A binder at this site on the HD-GYP domain-containing protein from Ferrovibrio faced a mixed chemical problem. The helical surface offered leucine, valine and proline for hydrophobic burial, but these lay among charged side chains that are costly to strip of water without supplying a partner.

The target sequence: MSVSDSSLLQIYPVVRGLARTAHAKDAATYEHGCRMVHSSAMLGEALGLDTEAIGALKVGSLLHDIGKCAIPDAVLFKPGRLEEAELRLMKRHSSSGHELLSGLGHPWLDCAAEVALFHHERHDGGGYPRGLAGEDIPLFARIVALTDVYDALRADRPYKKGTDHDEAVRVIAEGDHRTQPGHFDPEILAAFMKRAEDVRHIYRVPEALLNWPLGDPMQRR

The starting design, a helical minibinder of 90 residues: MSLEEIVLEVFETLAEKLQKLVERGEISAEQMERILDAFADGVDDPEFLRRFSRRGRGGRRQVRELRRLARAIRRAARSLSRSLERRRRR

All structures and changes in binding described here came from computation, not measurement. Each design was made from, and compared with, the best one so far, called the reference. Target residues are labelled as such, and all others belong to the binder.

## Design 1: positions 24, 26, 39 and 43

With Arg24→Ser, Glu26→Tyr, Phe39→Ile and Val43→Asn, predicted affinity decreased from that of the starting design. The salt bridges from Arg24 to target Glu99 and from Glu26 to target Arg92 disappeared, although Tyr26 hydrogen-bonded to target Ser95. On helix 2, Ile39 reached target Val14 but gave up target Leu18, and Asn43 met target Pro13. The pose also shifted, making the loss hard to assign.

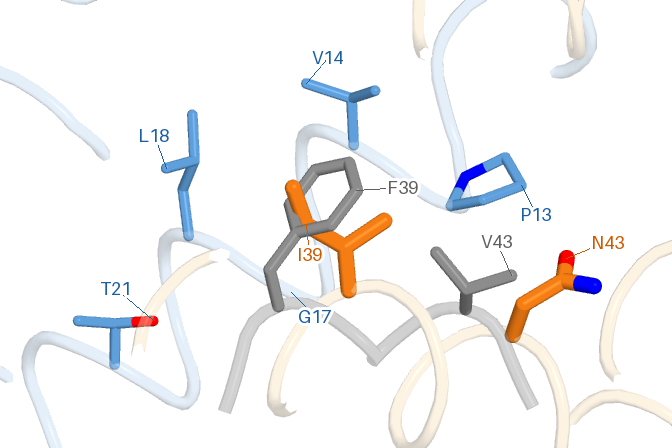
Phe39→Ile and Val43→Asn near target Pro13, Val14, Gly17 and Leu18, with old side chains gray, new ones orange and target residues blue. Each close-up shows one of several predicted models, with close polar atoms joined by dashes; some don't hold up in repeat predictions, and the text doesn't count them.

## Design 2: positions 6, 42, 47 and 48

Ile6→Val, Gly42→Trp, Glu47→Met and Phe48→Ile made the modelled interface deteriorate sharply, and the binder could not be placed reliably. In the reference, Gly42 on helix 2 lay close to target Arg16 and Gly17, while Phe48 on helix 3 covered a patch around target Tyr12 and Pro13. Crowding by the indole and loss of the phenyl ring were both plausible causes.

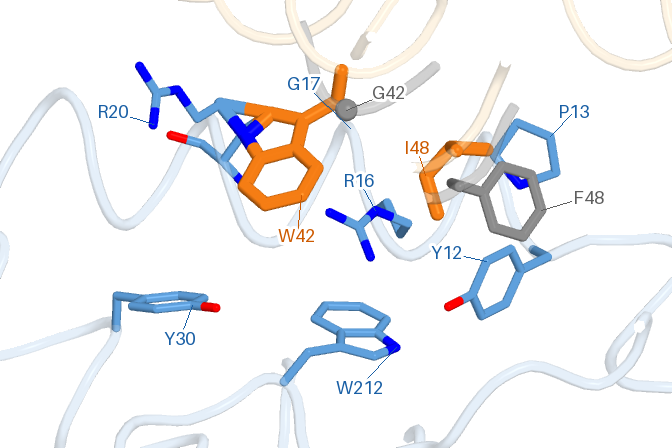
Gly42→Trp and Phe48→Ile with target Tyr12, Pro13, Arg16, Gly17 and Trp212.

## Design 3: positions 3 and 31

Leu3→Tyr on helix 1 and Gln31→Glu on helix 2 left predicted affinity about the same. Tyr3 kept the leucine's contacts and added target Leu9. Glu31 formed a salt bridge with target Lys25 but also approached target Asp73, so attraction and repulsion may have cancelled. Neither substitution was kept.

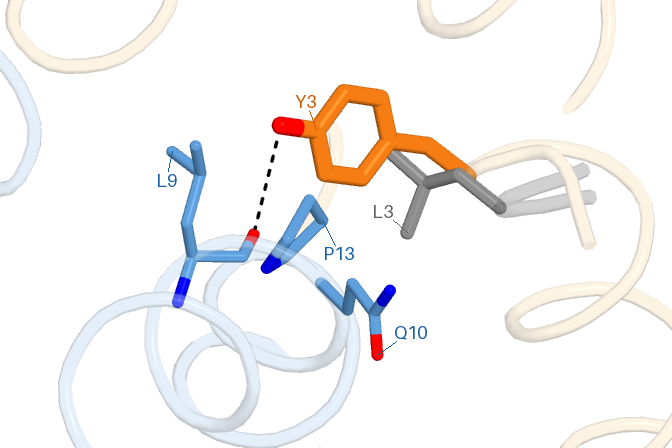
Leu3→Tyr beside target Leu9, Gln10 and Pro13.

## Design 4: positions 3 and 47

The predicted effect of Leu3→Asp with Glu47→Lys was negative. Asp3 lost the leucine's packing against target Gln10 and Pro13, and on helix 3 both Lys47 and Phe48 disengaged from target Trp212. Since tyrosine had been tolerated at position 3, a short carboxylate may have offered too little nonpolar surface, though Lys47 could have shared the blame.

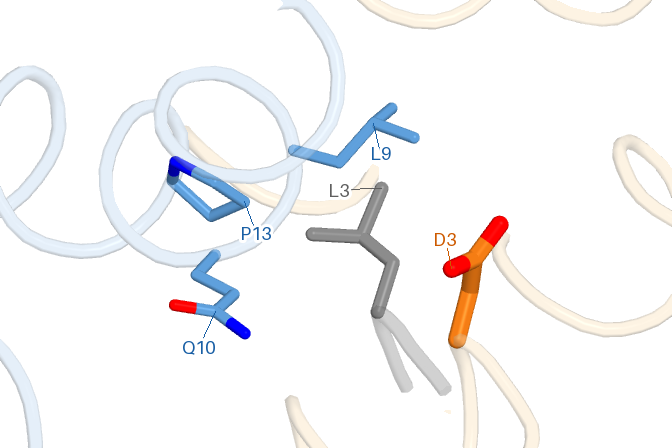
Leu3→Asp beside target Leu9, Gln10 and Pro13.

## Design 5: positions 10, 26, 38 and 51

The modelled interaction became much weaker with Val10→Thr, Glu26→Gln, Ala38→Val and Arg51→Ser. Thr10 and Val38 kept their predecessors' partners, but the salt bridges to target Arg92 and Asp216 were gone. Ser51 on helix 3 retained only a hydrogen bond to that aspartate. Lost charge pairing, a hydroxyl in hydrophobic surroundings at 10 and extra bulk at 38 could all have contributed.

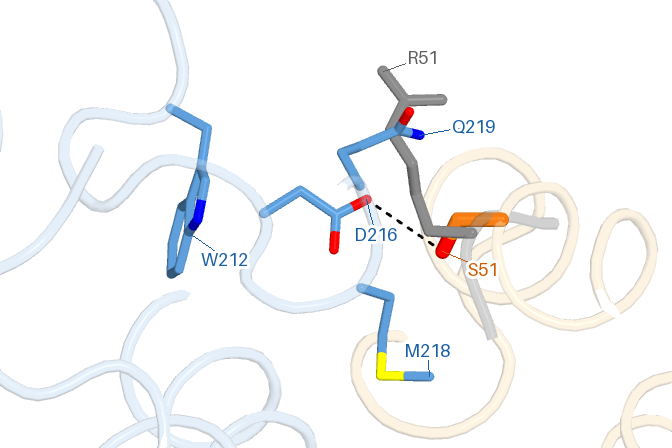
Arg51→Ser with target Trp212, Asp216 and Met218.

## Design 6: positions 10, 39, 42 and 66

Val10→Trp, Phe39→Tyr, Gly42→Trp and Leu66→Ile brought a large decrease in predicted affinity. No dependable arrangement of the complex emerged, so there were no new contacts to read. Val10 on helix 1 had fitted against target Val14 and Leu104, where tryptophan may have been too large. Trp42, shared with design 2, was again a suspect.

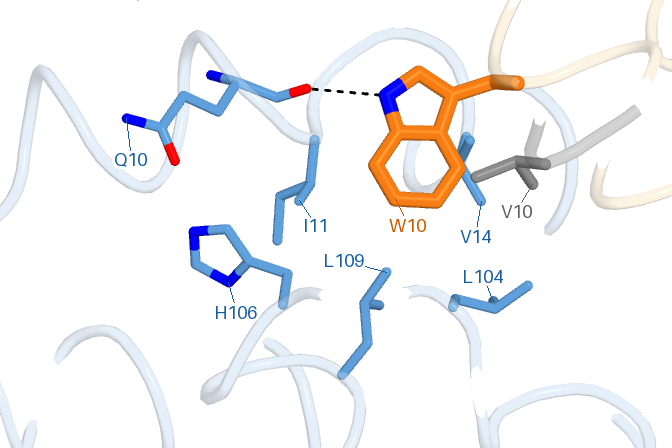
Val10→Trp among target Gln10, Ile11, Val14 and Leu104.

## Design 7: positions 7, 31, 43 and 51

Combining Val7→Arg, Gln31→Glu, Val43→Trp and Arg51→Glu had a strongly negative predicted effect. Glu51 put a carboxylate beside target Asp216, replacing a salt bridge with likely repulsion. Arg7 abandoned the valine's contact with target Val14 and, like Trp43, leaned on target Pro13. The charge reversal was an obvious liability, but crowding near the proline could also have mattered.

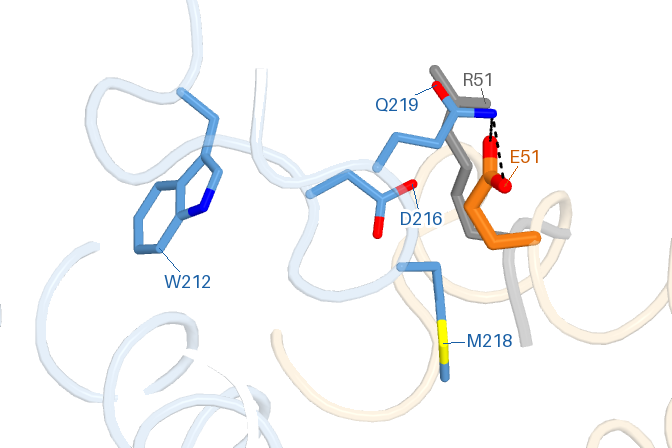
Arg51→Glu with target Trp212, Asp216 and Met218.

## Design 8: positions 21 and 35

With Leu21→Phe on helix 1 and Ile35→Phe on helix 2, the modelled interface improved. Leu21 had only grazed the surface, whereas Phe21 lay against target Ala70, Ser96, Glu99 and Leu100. Phe35 kept target Thr21 and Cys69, extended to target Ala24 and Lys25, and gained a backbone hydrogen bond with the threonine. Together, the rings presumably filled space that the aliphatic side chains had left open, outweighing the loss of Glu26's salt bridge. This design became the reference.

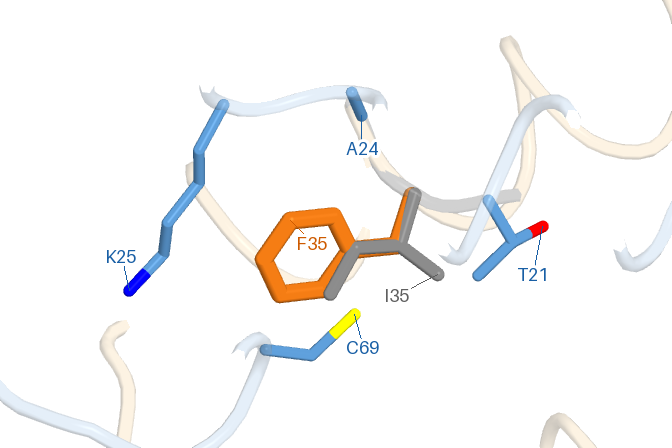
Ile35→Phe with target Thr21, Ala24, Lys25 and Cys69.

## Design 9: positions 13 and 17

Thr13→Glu and Lys17→Ala, both on helix 1, left the modelled interaction essentially unchanged and were not retained. Glu13 still rested on target Leu104. Ala17 kept target Leu100 but lost the lysine's hydrogen bonds to the backbone of target Glu99 and Ser102. Those bonds apparently added little, perhaps because water could replace them.

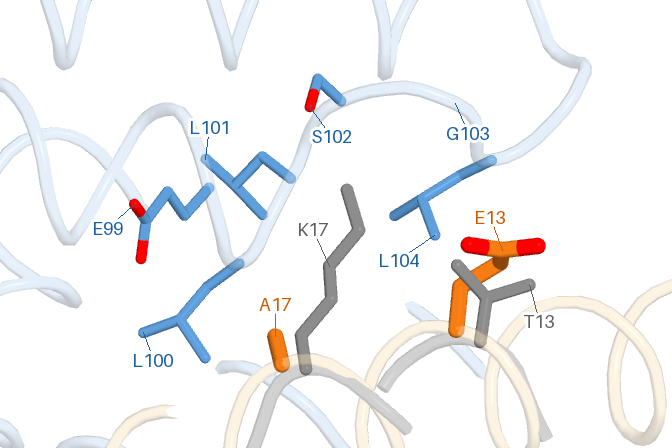
Lys17→Ala and Thr13→Glu along target residues Glu99 to Leu104.

## Design 10: positions 13 and 39

Predicted affinity fell with Thr13→Ala and Phe39→Asn. Ala13 scarcely reached target Leu104, and Asn39 stayed over target Gly17 but lost target Leu18 and a backbone hydrogen bond to target Thr21. A helical glycine leaves a hollow that a phenyl ring can cover, and a small polar amide probably did so poorly, although its effect was not isolated.

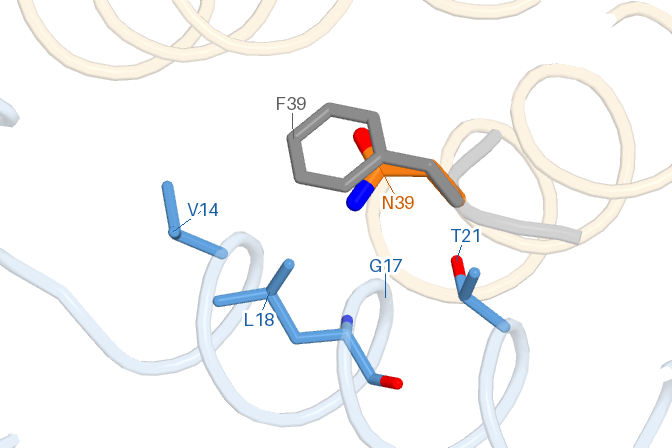
Phe39→Asn with target Val14, Gly17, Leu18 and Thr21.

## Design 11: positions 26 and 38

The predicted effect of Glu26→Tyr and Ala38→Gly was neutral. Tyr26, in the loop after helix 1, settled against target Ala70 and Arg92, while removing the methyl at 38 loosened helix 2's contact with target Arg20. Either the changes offset each other or neither mattered much, and the reference stood.

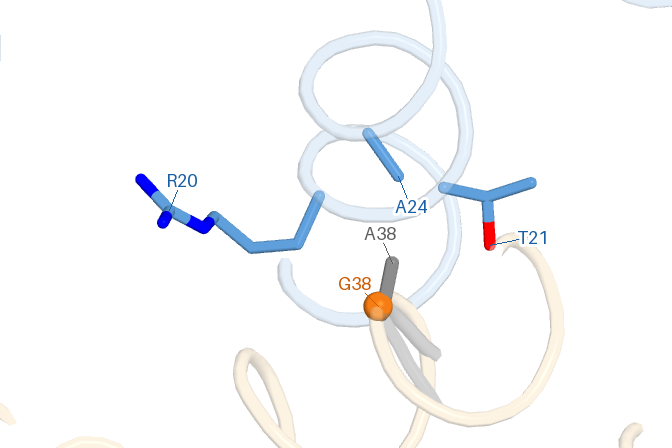
Ala38→Gly opposite target Arg20, Thr21 and Ala24.

## Design 12: positions 18 and 45

Leu18→Phe and Asp45→Asn made no appreciable difference to predicted affinity. Phe18 on helix 1 kept target Leu100 and added target Thr21. Asn45, in the loop after helix 2, traded salt bridges with target Arg16 and Arg20 for a hydrogen bond to the former. The charge seemed dispensable, at least alongside Phe18. Neither substitution was carried forward.

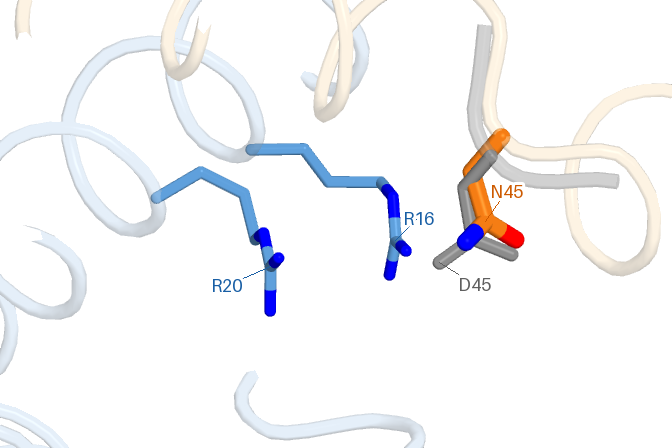
Asp45→Asn beside target Arg16 and Arg20.

## Design 13: positions 18 and 35

After Leu18→Tyr and Phe35→Thr, the modelled interface deteriorated severely. Thr35 reached only target Thr21, giving up the rest of the ring's patch. Tyr18 left target Leu100 to hydrogen-bond with the backbone of target Cys69, and contacts along helix 1 rearranged. Because phenylalanine had been tolerated at 18, the tyrosine hydroxyl or the lost bulk at 35 seemed likelier causes than ring size at 18.

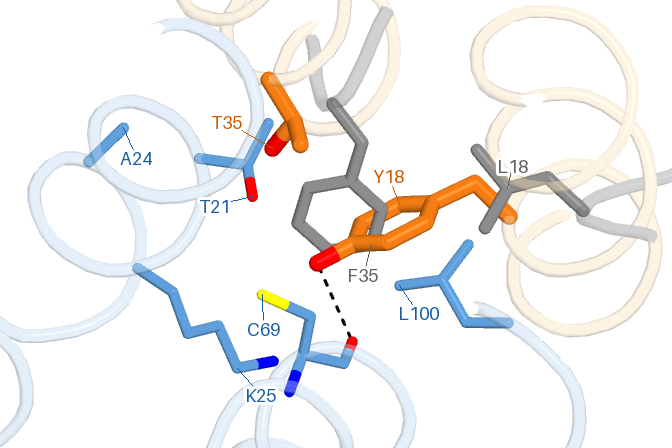
Phe35→Thr and Leu18→Tyr with target Thr21, Ala24, Lys25, Cys69 and Leu100.

## Design 14: positions 41 and 47

The modelled interaction held steady with Asp41→Glu and Glu47→Leu. Either acid at 41, on helix 2, merely brushed target Arg20, and position 47 switched from target Trp212 to target Asn211. Both behaved like permissive rim positions, and the reference was retained.

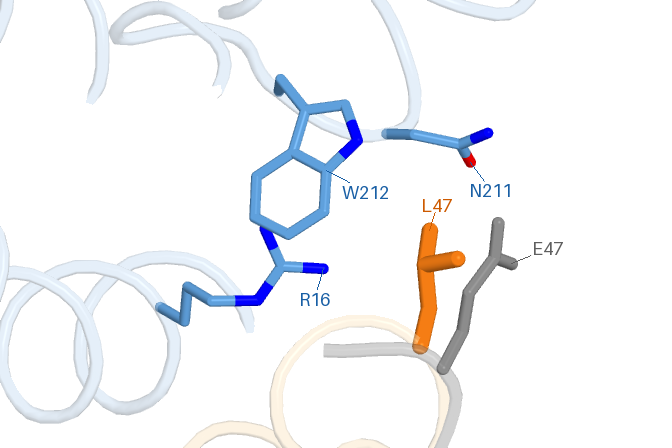
Glu47→Leu near target Arg16, Asn211 and Trp212.

## Design 15: positions 24, 42, 45 and 51

Arg24→Tyr, Gly42→Asp, Asp45→Glu and Arg51→Lys greatly decreased predicted affinity. Yet Asp42 formed salt bridges with target Arg16 and Arg20, and Glu45 and Lys51 each remained paired with an opposite charge. Against that, Tyr24 lost target Glu99, Val7 lost target Val14, and Phe39 lost target Leu18. A side chain at 42 may have wedged the helices apart, costing more in packing than the new ion pairs returned.

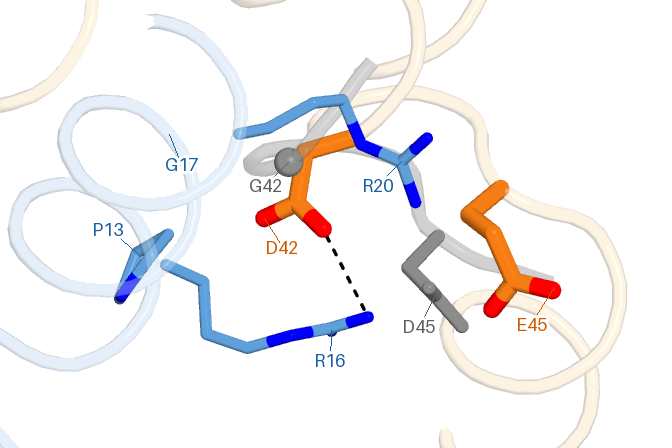
Gly42→Asp and Asp45→Glu with target Pro13, Arg16, Gly17 and Arg20.

## Design 16: positions 17 and 39

Lys17→Glu with Phe39→Leu made the modelled interaction far weaker. Glu17 lost the lysine's hydrogen bonds and brought negative charge close to target Glu99. As alanine had been tolerated here, repulsion seemed the more serious problem. Leu39, like isoleucine and asparagine before it, failed to reach target Leu18, so either substitution could have been costly.

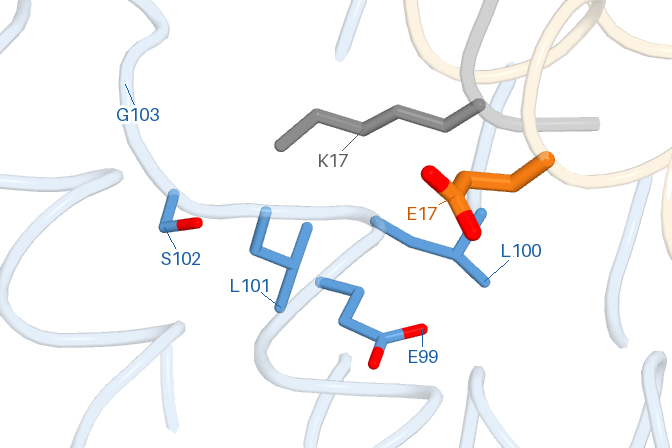
Lys17→Glu beside target Glu99, Leu100 and Ser102.

## Design 17: positions 17 and 51

Predicted affinity hardly moved with Lys17→His and Arg51→Met, and neither was adopted. His17 reproduced the lysine's hydrogen bonds to the target backbone. Met51 lay against target Asp216 without a salt bridge, suggesting that loss of this bridge alone did not explain designs 5 and 7.

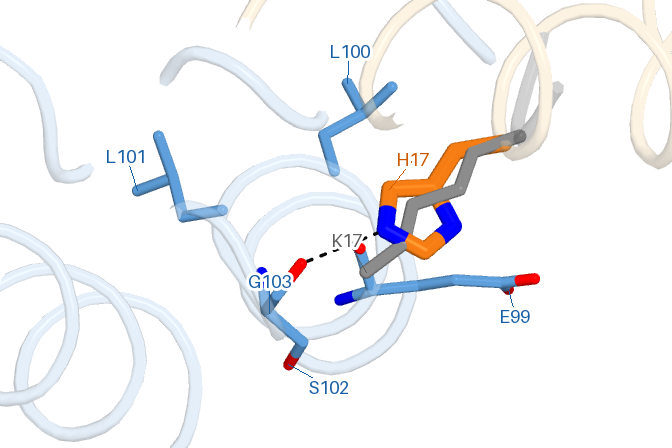
Lys17→His beside target Glu99, Leu100 and Ser102.

## Design 18: positions 7, 38, 52 and 63

Val7→Ser, Ala38→Gly, Phe52→Leu and Val63→Ala increased predicted affinity, giving a new reference. Ser7 and Gly38 made only glancing contact, and position 63 on helix 4 had no persistent target partner before or after. On helix 3, position 52 moved from target Leu9 to target Met218, and Phe48 picked up both while losing target Arg16. Phe39 gained target Val14. Smaller side chains may have let the helices settle differently, but the contacts gave no clear explanation, and Gly38 had already appeared in a neutral design.

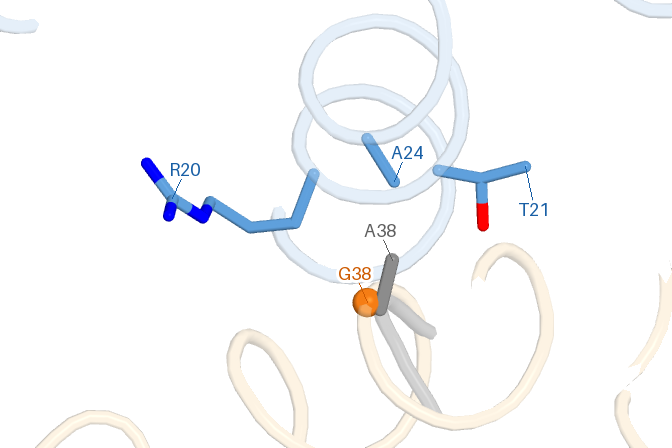
Ala38→Gly facing target Arg20, Thr21 and Ala24.

## The best design and what the target favored

Design 18 was the best overall, with predicted affinity far above the start. It carried Leu21→Phe and Ile35→Phe, together with Val7→Ser, Ala38→Gly, Phe52→Leu and Val63→Ala.

Its sequence: MSLEEISLEVFETLAEKLQKFVERGEISAEQMERFLDGFADGVDDPEFLRRLSRRGRGGRRQARELRRLARAIRRAARSLSRSLERRRRR

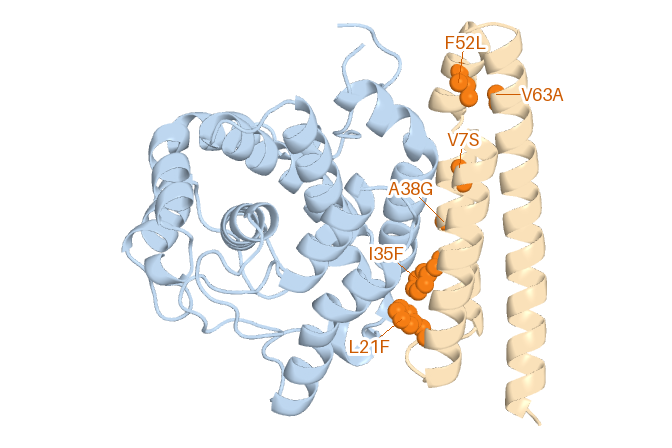
The whole final complex, with the target pale blue, the binder pale orange and side chains that differ from the start as orange spheres.

Because substitutions always came in groups, the preferences of single positions remained inferences. The predictions favored a broad hydrophobic face built on phenyl rings: Phe21 against target Ala70 and Leu100, Phe35 against target Thr21 and Cys69, Phe39 over target Gly17 and Leu18, and Phe48 against target Tyr12 and Pro13. Largely nonpolar side chains at 3, 10 and 18 supported them. Where helix 2 ran close to the target, the favored residues were small, with glycine at 42 and glycine or alanine at 38.

Around that face, the best model paired Arg24 with target Glu99, Asp45 with target Arg16 and Arg51 with target Asp216, although neutral replacements were tolerated at 45 and 51, as at 17. The predictions disfavored designs with acids at 17 or 51 facing target carboxylates, aspartate at 3, added bulk at 42, or smaller side chains in place of the phenyl rings at 35, 39 and 48. On the whole, they favored preserving close nonpolar packing over adding salt bridges.